A leucine on one strand of the bacterial large ribosomal subunit protein bL21 lay at the heart of the site addressed by this antibody Fv. It belonged to a hydrophobic patch bordered by lysines, with a loop and a charged helical segment nearby.

Target sequence: MYAIVKTGGKQYKVAEGDLVKVEKIEGEPGSAVALTPVLVVDGADLTSGDKLENVAVNAEIVEHVRGPKIRGMHYKNKTGYKRRWGHRQALTVLKITGIK

Starting design: VH: QVQLVQSGAEVKKPGASVKVSCKASGYTKDIYFINWVRQAPRQGLEWMGMILVELGVTRYAQKFKDRVTMTRDTSTSTVYMELSSLRSEDTAVYYCARADLPTEYYELDYWGQGTLVTVSS VL: DIVMTQTPLSLSVTPGQPASISCRSSESVVLKKGINYLYWYLHKPGQPPQLLIYLGSKRYSGVPDRFSGSGSGTDFTLKISRVEAEDVGVYYCMQNLDLIYTFGGGTKVEIK

A model of the two together, with the target as the first chain:
Amino acid sequence: MYAIVKTGGKQYKVAEGDLVKVEKIEGEPGSAVALTPVLVVDGADLTSGDKLENVAVNAEIVEHVRGPKIRGMHYKNKTGYKRRWGHRQALTVLKITGIK
Amino acid sequence: QVQLVQSGAEVKKPGASVKVSCKASGYTKDIYFINWVRQAPRQGLEWMGMILVELGVTRYAQKFKDRVTMTRDTSTSTVYMELSSLRSEDTAVYYCARADLPTEYYELDYWGQGTLVTVSS
Amino acid sequence: DIVMTQTPLSLSVTPGQPASISCRSSESVVLKKGINYLYWYLHKPGQPPQLLIYLGSKRYSGVPDRFSGSGSGTDFTLKISRVEAEDVGVYYCMQNLDLIYTFGGGTKVEIK
């Protein structure tokens, strides 16, 4: 059984027991989080729309991490230098504890 | 920008099969359905079924379930609709259309250009 | 399957005049949350169908504000406040409750 969940403007395919890195969610490690399902897939059965109101996708915050460093341009010779900056996306690792 | 590009027109004899392709191009990282909708001459739009591209799960309209097969090739971002045991009534323009999951309502927002299939004896 | 019935079958409209298209479903396309799983499409000659209205009343991106949808449950209406030459084509309502899609029979709109 899989769910497609939407959080932080992105979609994730999840199953019970998965570890998933998502956009940062507030909360302490060990806290429970409910994810919003947009589709549940159970073999050939699809559940969508208002029928998802009774479906819970439960997760636990495992840790907060940063994504890979994204290098800015480091090009001399032009004014308006692109500063050397590492942008590291703030992420949260979730363990999917159940779909039901 | 997402585009759906379909294979070219086909002429078939009754009893044959046809396989129409629909290739998604652009930066498509989302999870989505591809639907197939046809229009016969002087007829309305008719939904045939859909495929969840990520998982290959299919759902077919009752009218077509015994004759239609939808598949995908994830390496080429292409889906296929195969209709078997063709009849003259299957002469139509066949469209693929995307239903995007982020809206959670699965409206058909992007359409391919259409593929004319002519079944003639 | 949910049957979608459109009226009228065709309209011949003087440019600048309003048009109204009715769509009825054999079963409600609304569940407990009040969401109408009802959509309007325009199929112009030589083009693929295009989405105009989703969820009964919401205009899709880029659709002119002369198009409006209304209704709930089993009875829905598409209105064009001032018909223009570019609005010629066949209009379809569609429902997708439970991810089973059915279209209405279509309403042809022509300019007089």

All structures and binding effects described here were computed, not measured. Numbering is sequential along each chain; binder residues are marked VH or VL, and unmarked residues belong to the target. Each step was compared with the reference, the best design up to that point.

The first step, VH R59→Y in CDR-H2, gave far weaker predicted binding than the reference. The arginine had rested against L46. With tyrosine, the complex could not be modelled with confidence, so no new contacts were available to explain the loss.

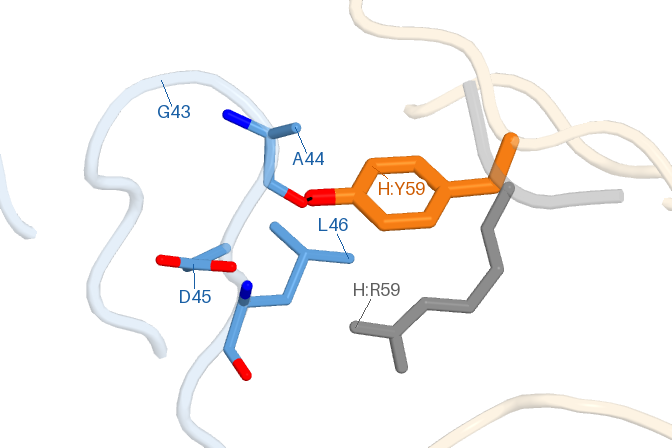
VH R59→Y is shown with the old side chain in gray, the new one in orange, and target G43, A44, D45 and L46 in blue. Only one of the repeated predictions is pictured each time, with dashes for its possible hydrogen bonds; the text follows the consensus of the predictions, so the two can differ.

VH Y106→F in CDR-H3 with VL L31→E in CDR-L1 was predicted to enhance affinity. Removing the tyrosine hydroxyl cost a hydrogen bond to the V38 backbone, and the phenylalanine only grazed V38 and S48. The glutamate kept the leucine's contact with D50, added G49 and hydrogen-bonded to the D50 backbone, perhaps offsetting repulsion between the two acids. Elsewhere, VH V57 met V41, VH R59 bonded to the L46 backbone, and VL K33 left D50. Both substitutions entered the reference, with neither separately responsible as far as this step could show.

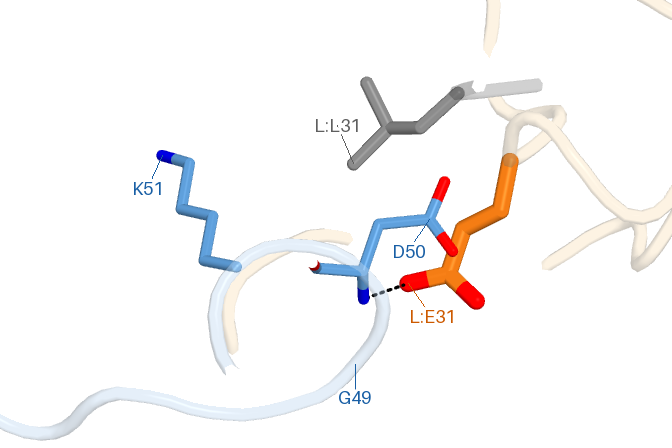
VL L31→E is shown beside target G49, D50 and K51.

With VH L101→V in CDR-H3, predicted binding stayed about the same. The leucine had touched I4 and made a backbone hydrogen bond to Q11, whereas the shorter valine scarcely reached Q11. The contacts did not explain why this cost so little, and the leucine stayed.

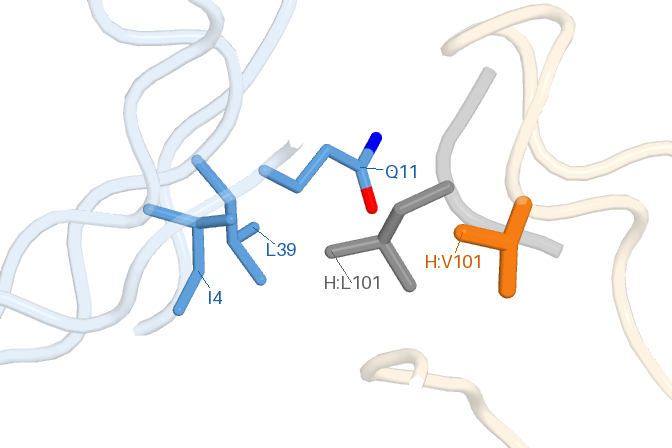
VH L101→V is shown with target I4, Q11 and L39.

VH M50→E in CDR-H2 produced a far looser predicted binder. Either side chain only brushed L46, but VH E54 and VH L55 lost their packing against K13, as did VH V57 against V41. A charge in a largely nonpolar setting may have unsettled the neighbouring loop.

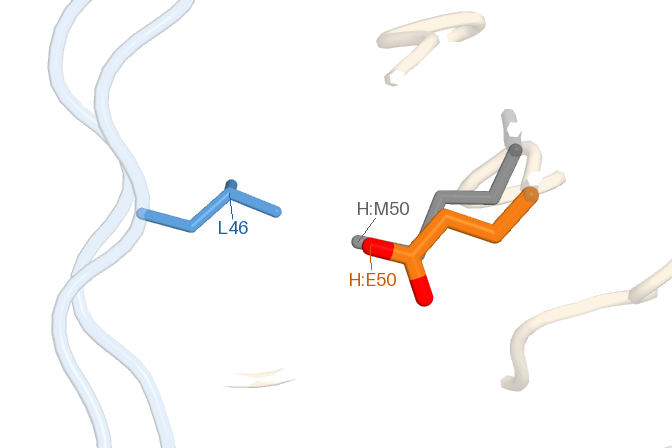
VH M50→E is shown near target L46.

The computed effect of VH P102→G in CDR-H3 on binding was positive. Proline had made only glancing contact with Q11, while glycine formed a backbone hydrogen bond to K6. VH I31 also settled against Q11, VH L52 against L39 and VH F106 against S48. Proline's ring restricts the backbone, so glycine's freedom plausibly let the loop fit the strands better. This design became the reference.

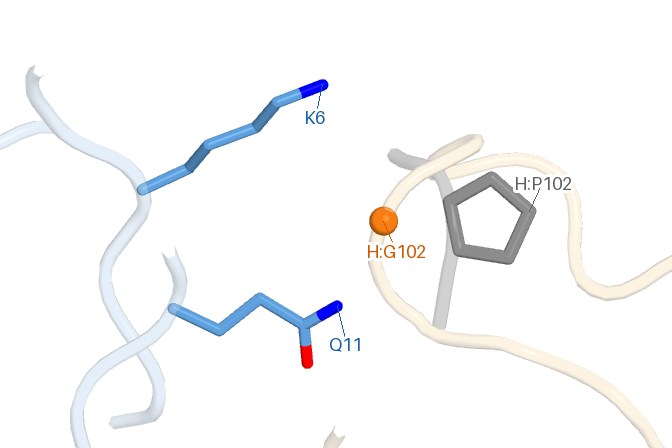
VH P102→G is shown with target K6 and Q11.

Against that reference, VH L55→Y in CDR-H2 with VH L101→S gave much weaker predicted binding. The tyrosine retained Y2 and K13 but exchanged V41 for I4. The serine hydrogen-bonded to Q11 while giving up the leucine's contacts with I4, V38 and L39. VH I31 also lost Q11 and Y12, and the salt bridge from VH E54 to K13 broke. Uncovering the hydrophobic patch was one likely cost, though the bulky tyrosine could also have been responsible.

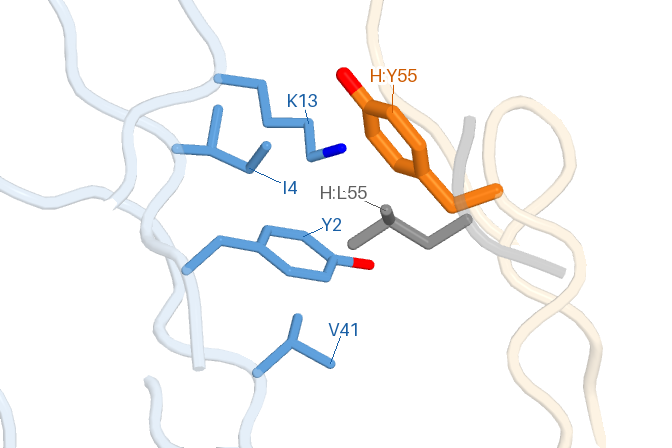
VH L55→Y is shown among target Y2, I4, K13 and V41.

VH T28→S in CDR-H1 with VL I100→R in CDR-L3 was predicted to preserve affinity. Neither position engaged the target consistently, before or after. VL K32 gained contact with D50 without evident benefit, and the reference stood.

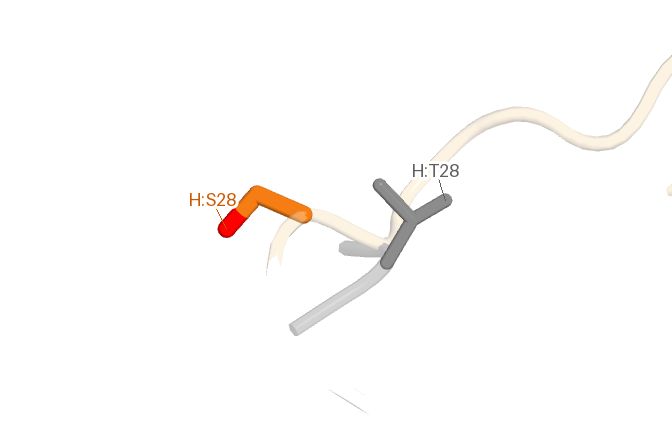
VH T28→S is shown with no target residue close enough to draw.

With VH F106→Y and the CDR-L1 substitution VL I35→E, predicted binding went down. The restored hydroxyl bonded to the V38 backbone again, but the ring's contact with S48 was lost. VL position 35 had no lasting target contact in either form, while VL K32 gained one with D50. The loss could not be assigned to either substitution, but an added hydrogen bond clearly did not guarantee improvement.

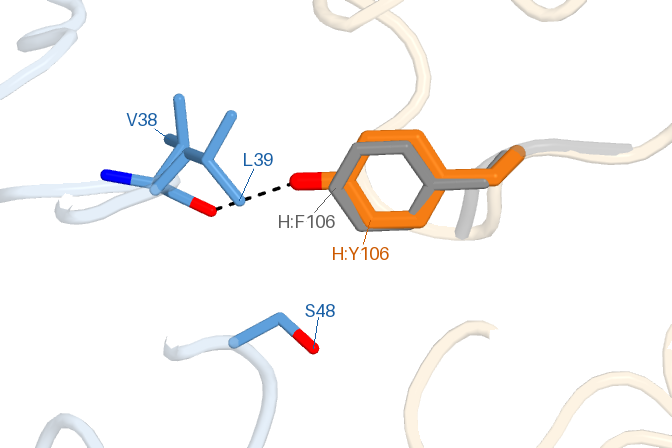
VH F106→Y is shown with target V38, L39 and S48.

VH D109→S in CDR-H3 yielded a binder modelled to be about as tight as the reference. Neither residue held a stable contact with the target, although a salt bridge from VL K32 to E53 disappeared. The reference was unchanged.

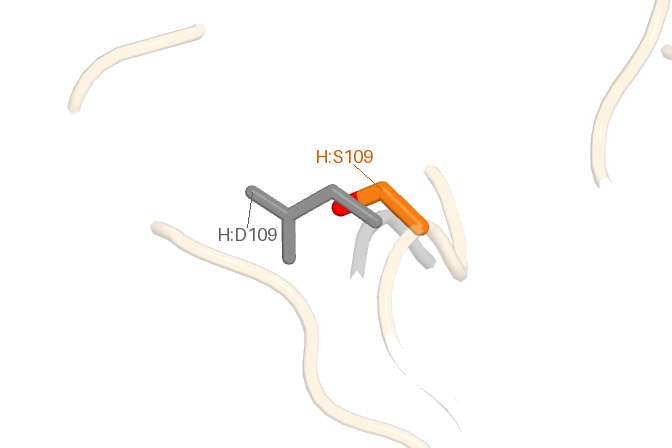
VH D109→S is shown without target residues, none being near enough.

The predicted effect of VH L52→W in CDR-H2 with VL E31→R was strongly negative. The leucine had lain against L39, and the glutamate had contacted G49 and D50 and bonded to the D50 backbone. No reliable bound arrangement emerged for the variant. Tryptophan may have crowded the patch, or arginine may have disrupted the backbone contact despite its attractive charge.

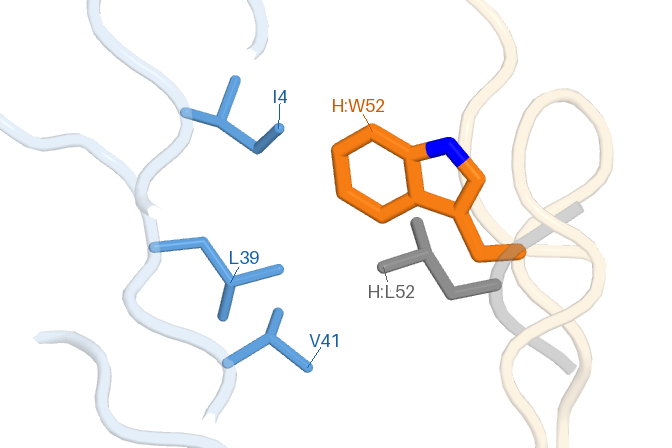
VH L52→W is shown with target I4, L39 and V41.

VH L101→V together with VH D109→S gave stronger predicted binding than the reference. Valine kept the leucine's contacts with I4 and L39 but lost V38. The serine, like the aspartate, made no steady contact, and VL K32 came to rest against D50. Each substitution had been neutral alone, although valine had been tested before VH G102 was present. The altered loop or the pairing may have mattered; the contacts did not settle which. Both were carried forward.

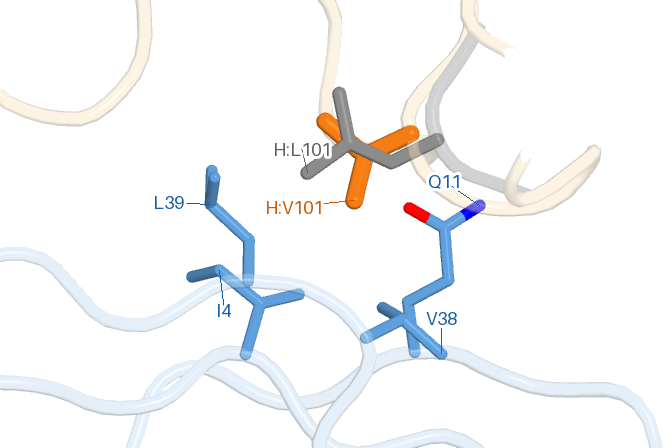
VH L101→V is shown with target I4, Q11, V38 and L39.

VH E54→D in CDR-H2 with VH V101→L was predicted to reduce affinity. Aspartate kept the salt bridge to K13 but, being one methylene shorter, no longer lay against that lysine, which VH I31 now touched. Leucine reached I4 and L39 just as valine had. Either the shorter acid or the larger hydrophobe could have worsened the fit, and neither was kept.

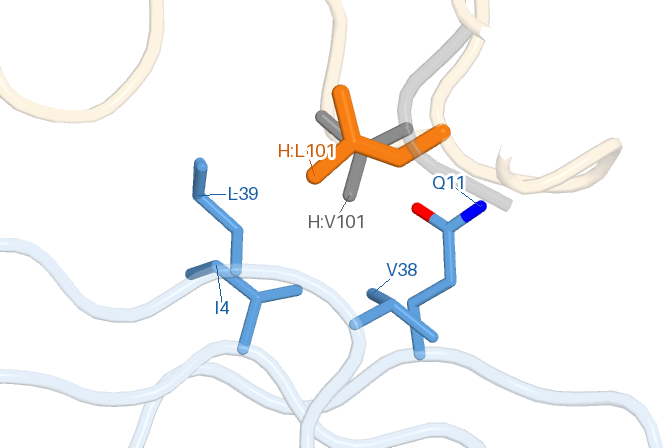
VH V101→L is shown beside target I4, Q11, V38 and L39.

With VL E31→T and VL I35→D, predicted binding held roughly level. Threonine still touched D50 but lost G49 and the backbone hydrogen bond, while VL position 35 remained without a steady partner. Relief of the repulsion with D50 may have balanced the lost contacts. The reference was retained.

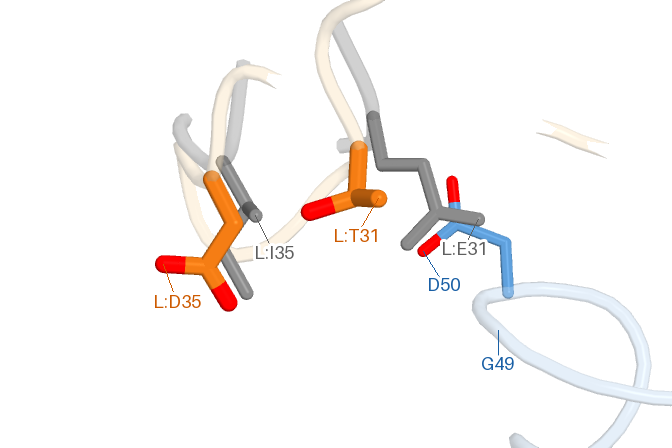
VL E31→T and VL I35→D are shown with target G49 and D50.

VL Y37→L in CDR-L1 made a binder expected to be about as tight as the reference. The tyrosine had hydrogen-bonded to D50 in the starting design but by now only skimmed G49, so a leucine with no consistent contact presumably sacrificed little. It was not adopted.

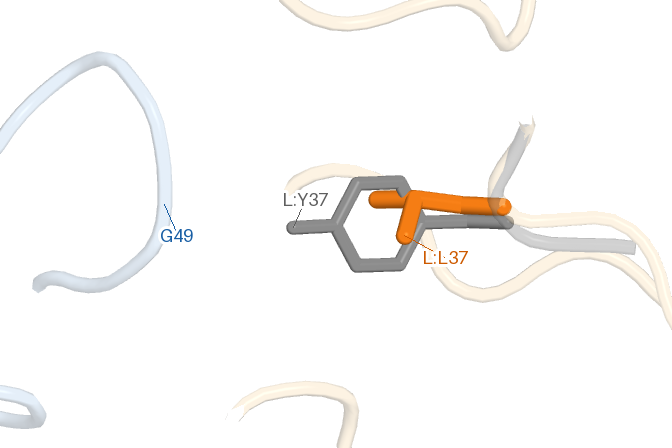
VL Y37→L is shown near target G49.

The computed effect of VH T28→D on binding was neutral. Neither side chain engaged the target steadily, and the loss of the hydrogen bond from VH R59 to the L46 backbone carried no clear penalty. The threonine stayed.

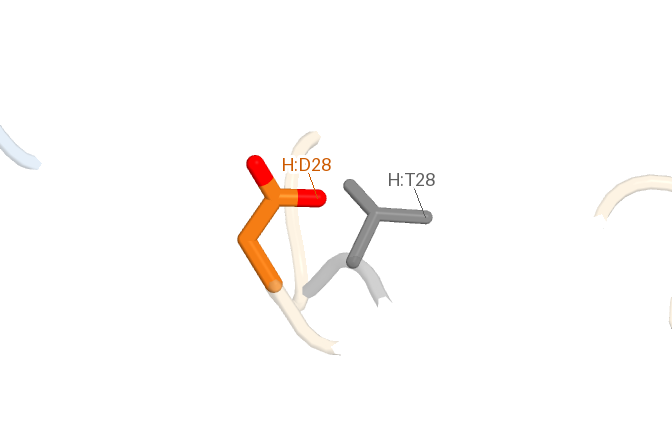
VH T28→D is shown with no target residue within drawing range.

The best design overall thus carried VH L101→V, VH P102→G, VH Y106→F, VH D109→S and VL L31→E. It was predicted to bind far better than the start, with a confidently modelled interface.

Final design: VH: QVQLVQSGAEVKKPGASVKVSCKASGYTKDIYFINWVRQAPRQGLEWMGMILVELGVTRYAQKFKDRVTMTRDTSTSTVYMELSSLRSEDTAVYYCARADVGTEYFELSYWGQGTLVTVSS VL: DIVMTQTPLSLSVTPGQPASISCRSSESVVEKKGINYLYWYLHKPGQPPQLLIYLGSKRYSGVPDRFSGSGSGTDFTLKISRVEAEDVGVYYCMQNLDLIYTFGGGTKVEIK

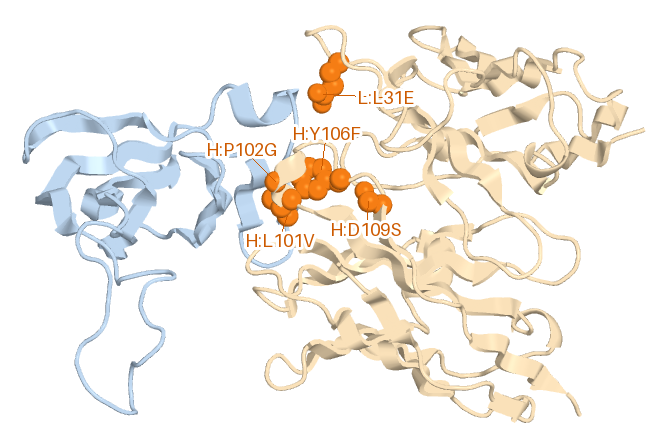
The final complex is shown with the target in pale blue, the binder in pale orange, and side chains that differ from the start as orange spheres.

For this target, the predictions favored nonpolar cover over the strands: VH I31 and VH V101 on I4; VH F33, VH L52 and VH V101 on L39; and VH L55 and VH V57 on V41. Glycine at VH 102, with backbone hydrogen bonds to K6 and Q11, was the only improvement isolated by a single substitution. Arginine at VH 59, beside L46, was strongly preferred to tyrosine, and methionine at VH 50 to glutamate. Valine at VH 101 and phenylalanine at VH 106 were favored only as members of pairs.

Around the patch, the best model matched charges, with VH E54 at K13, VH E104 at K6, VL D98 at K51 and VL K32 at E53. VL E31 sat against D50 despite their like charges, and threonine appeared tolerable there. Substitutions at VH 28, VL 37 and VL 100 made little difference. On the less certain evidence of paired substitutions, the predictions argued against large aromatics at VH 52 or VH 55, serine at VH 101, a shorter acid at VH 54 and arginine at VL 31.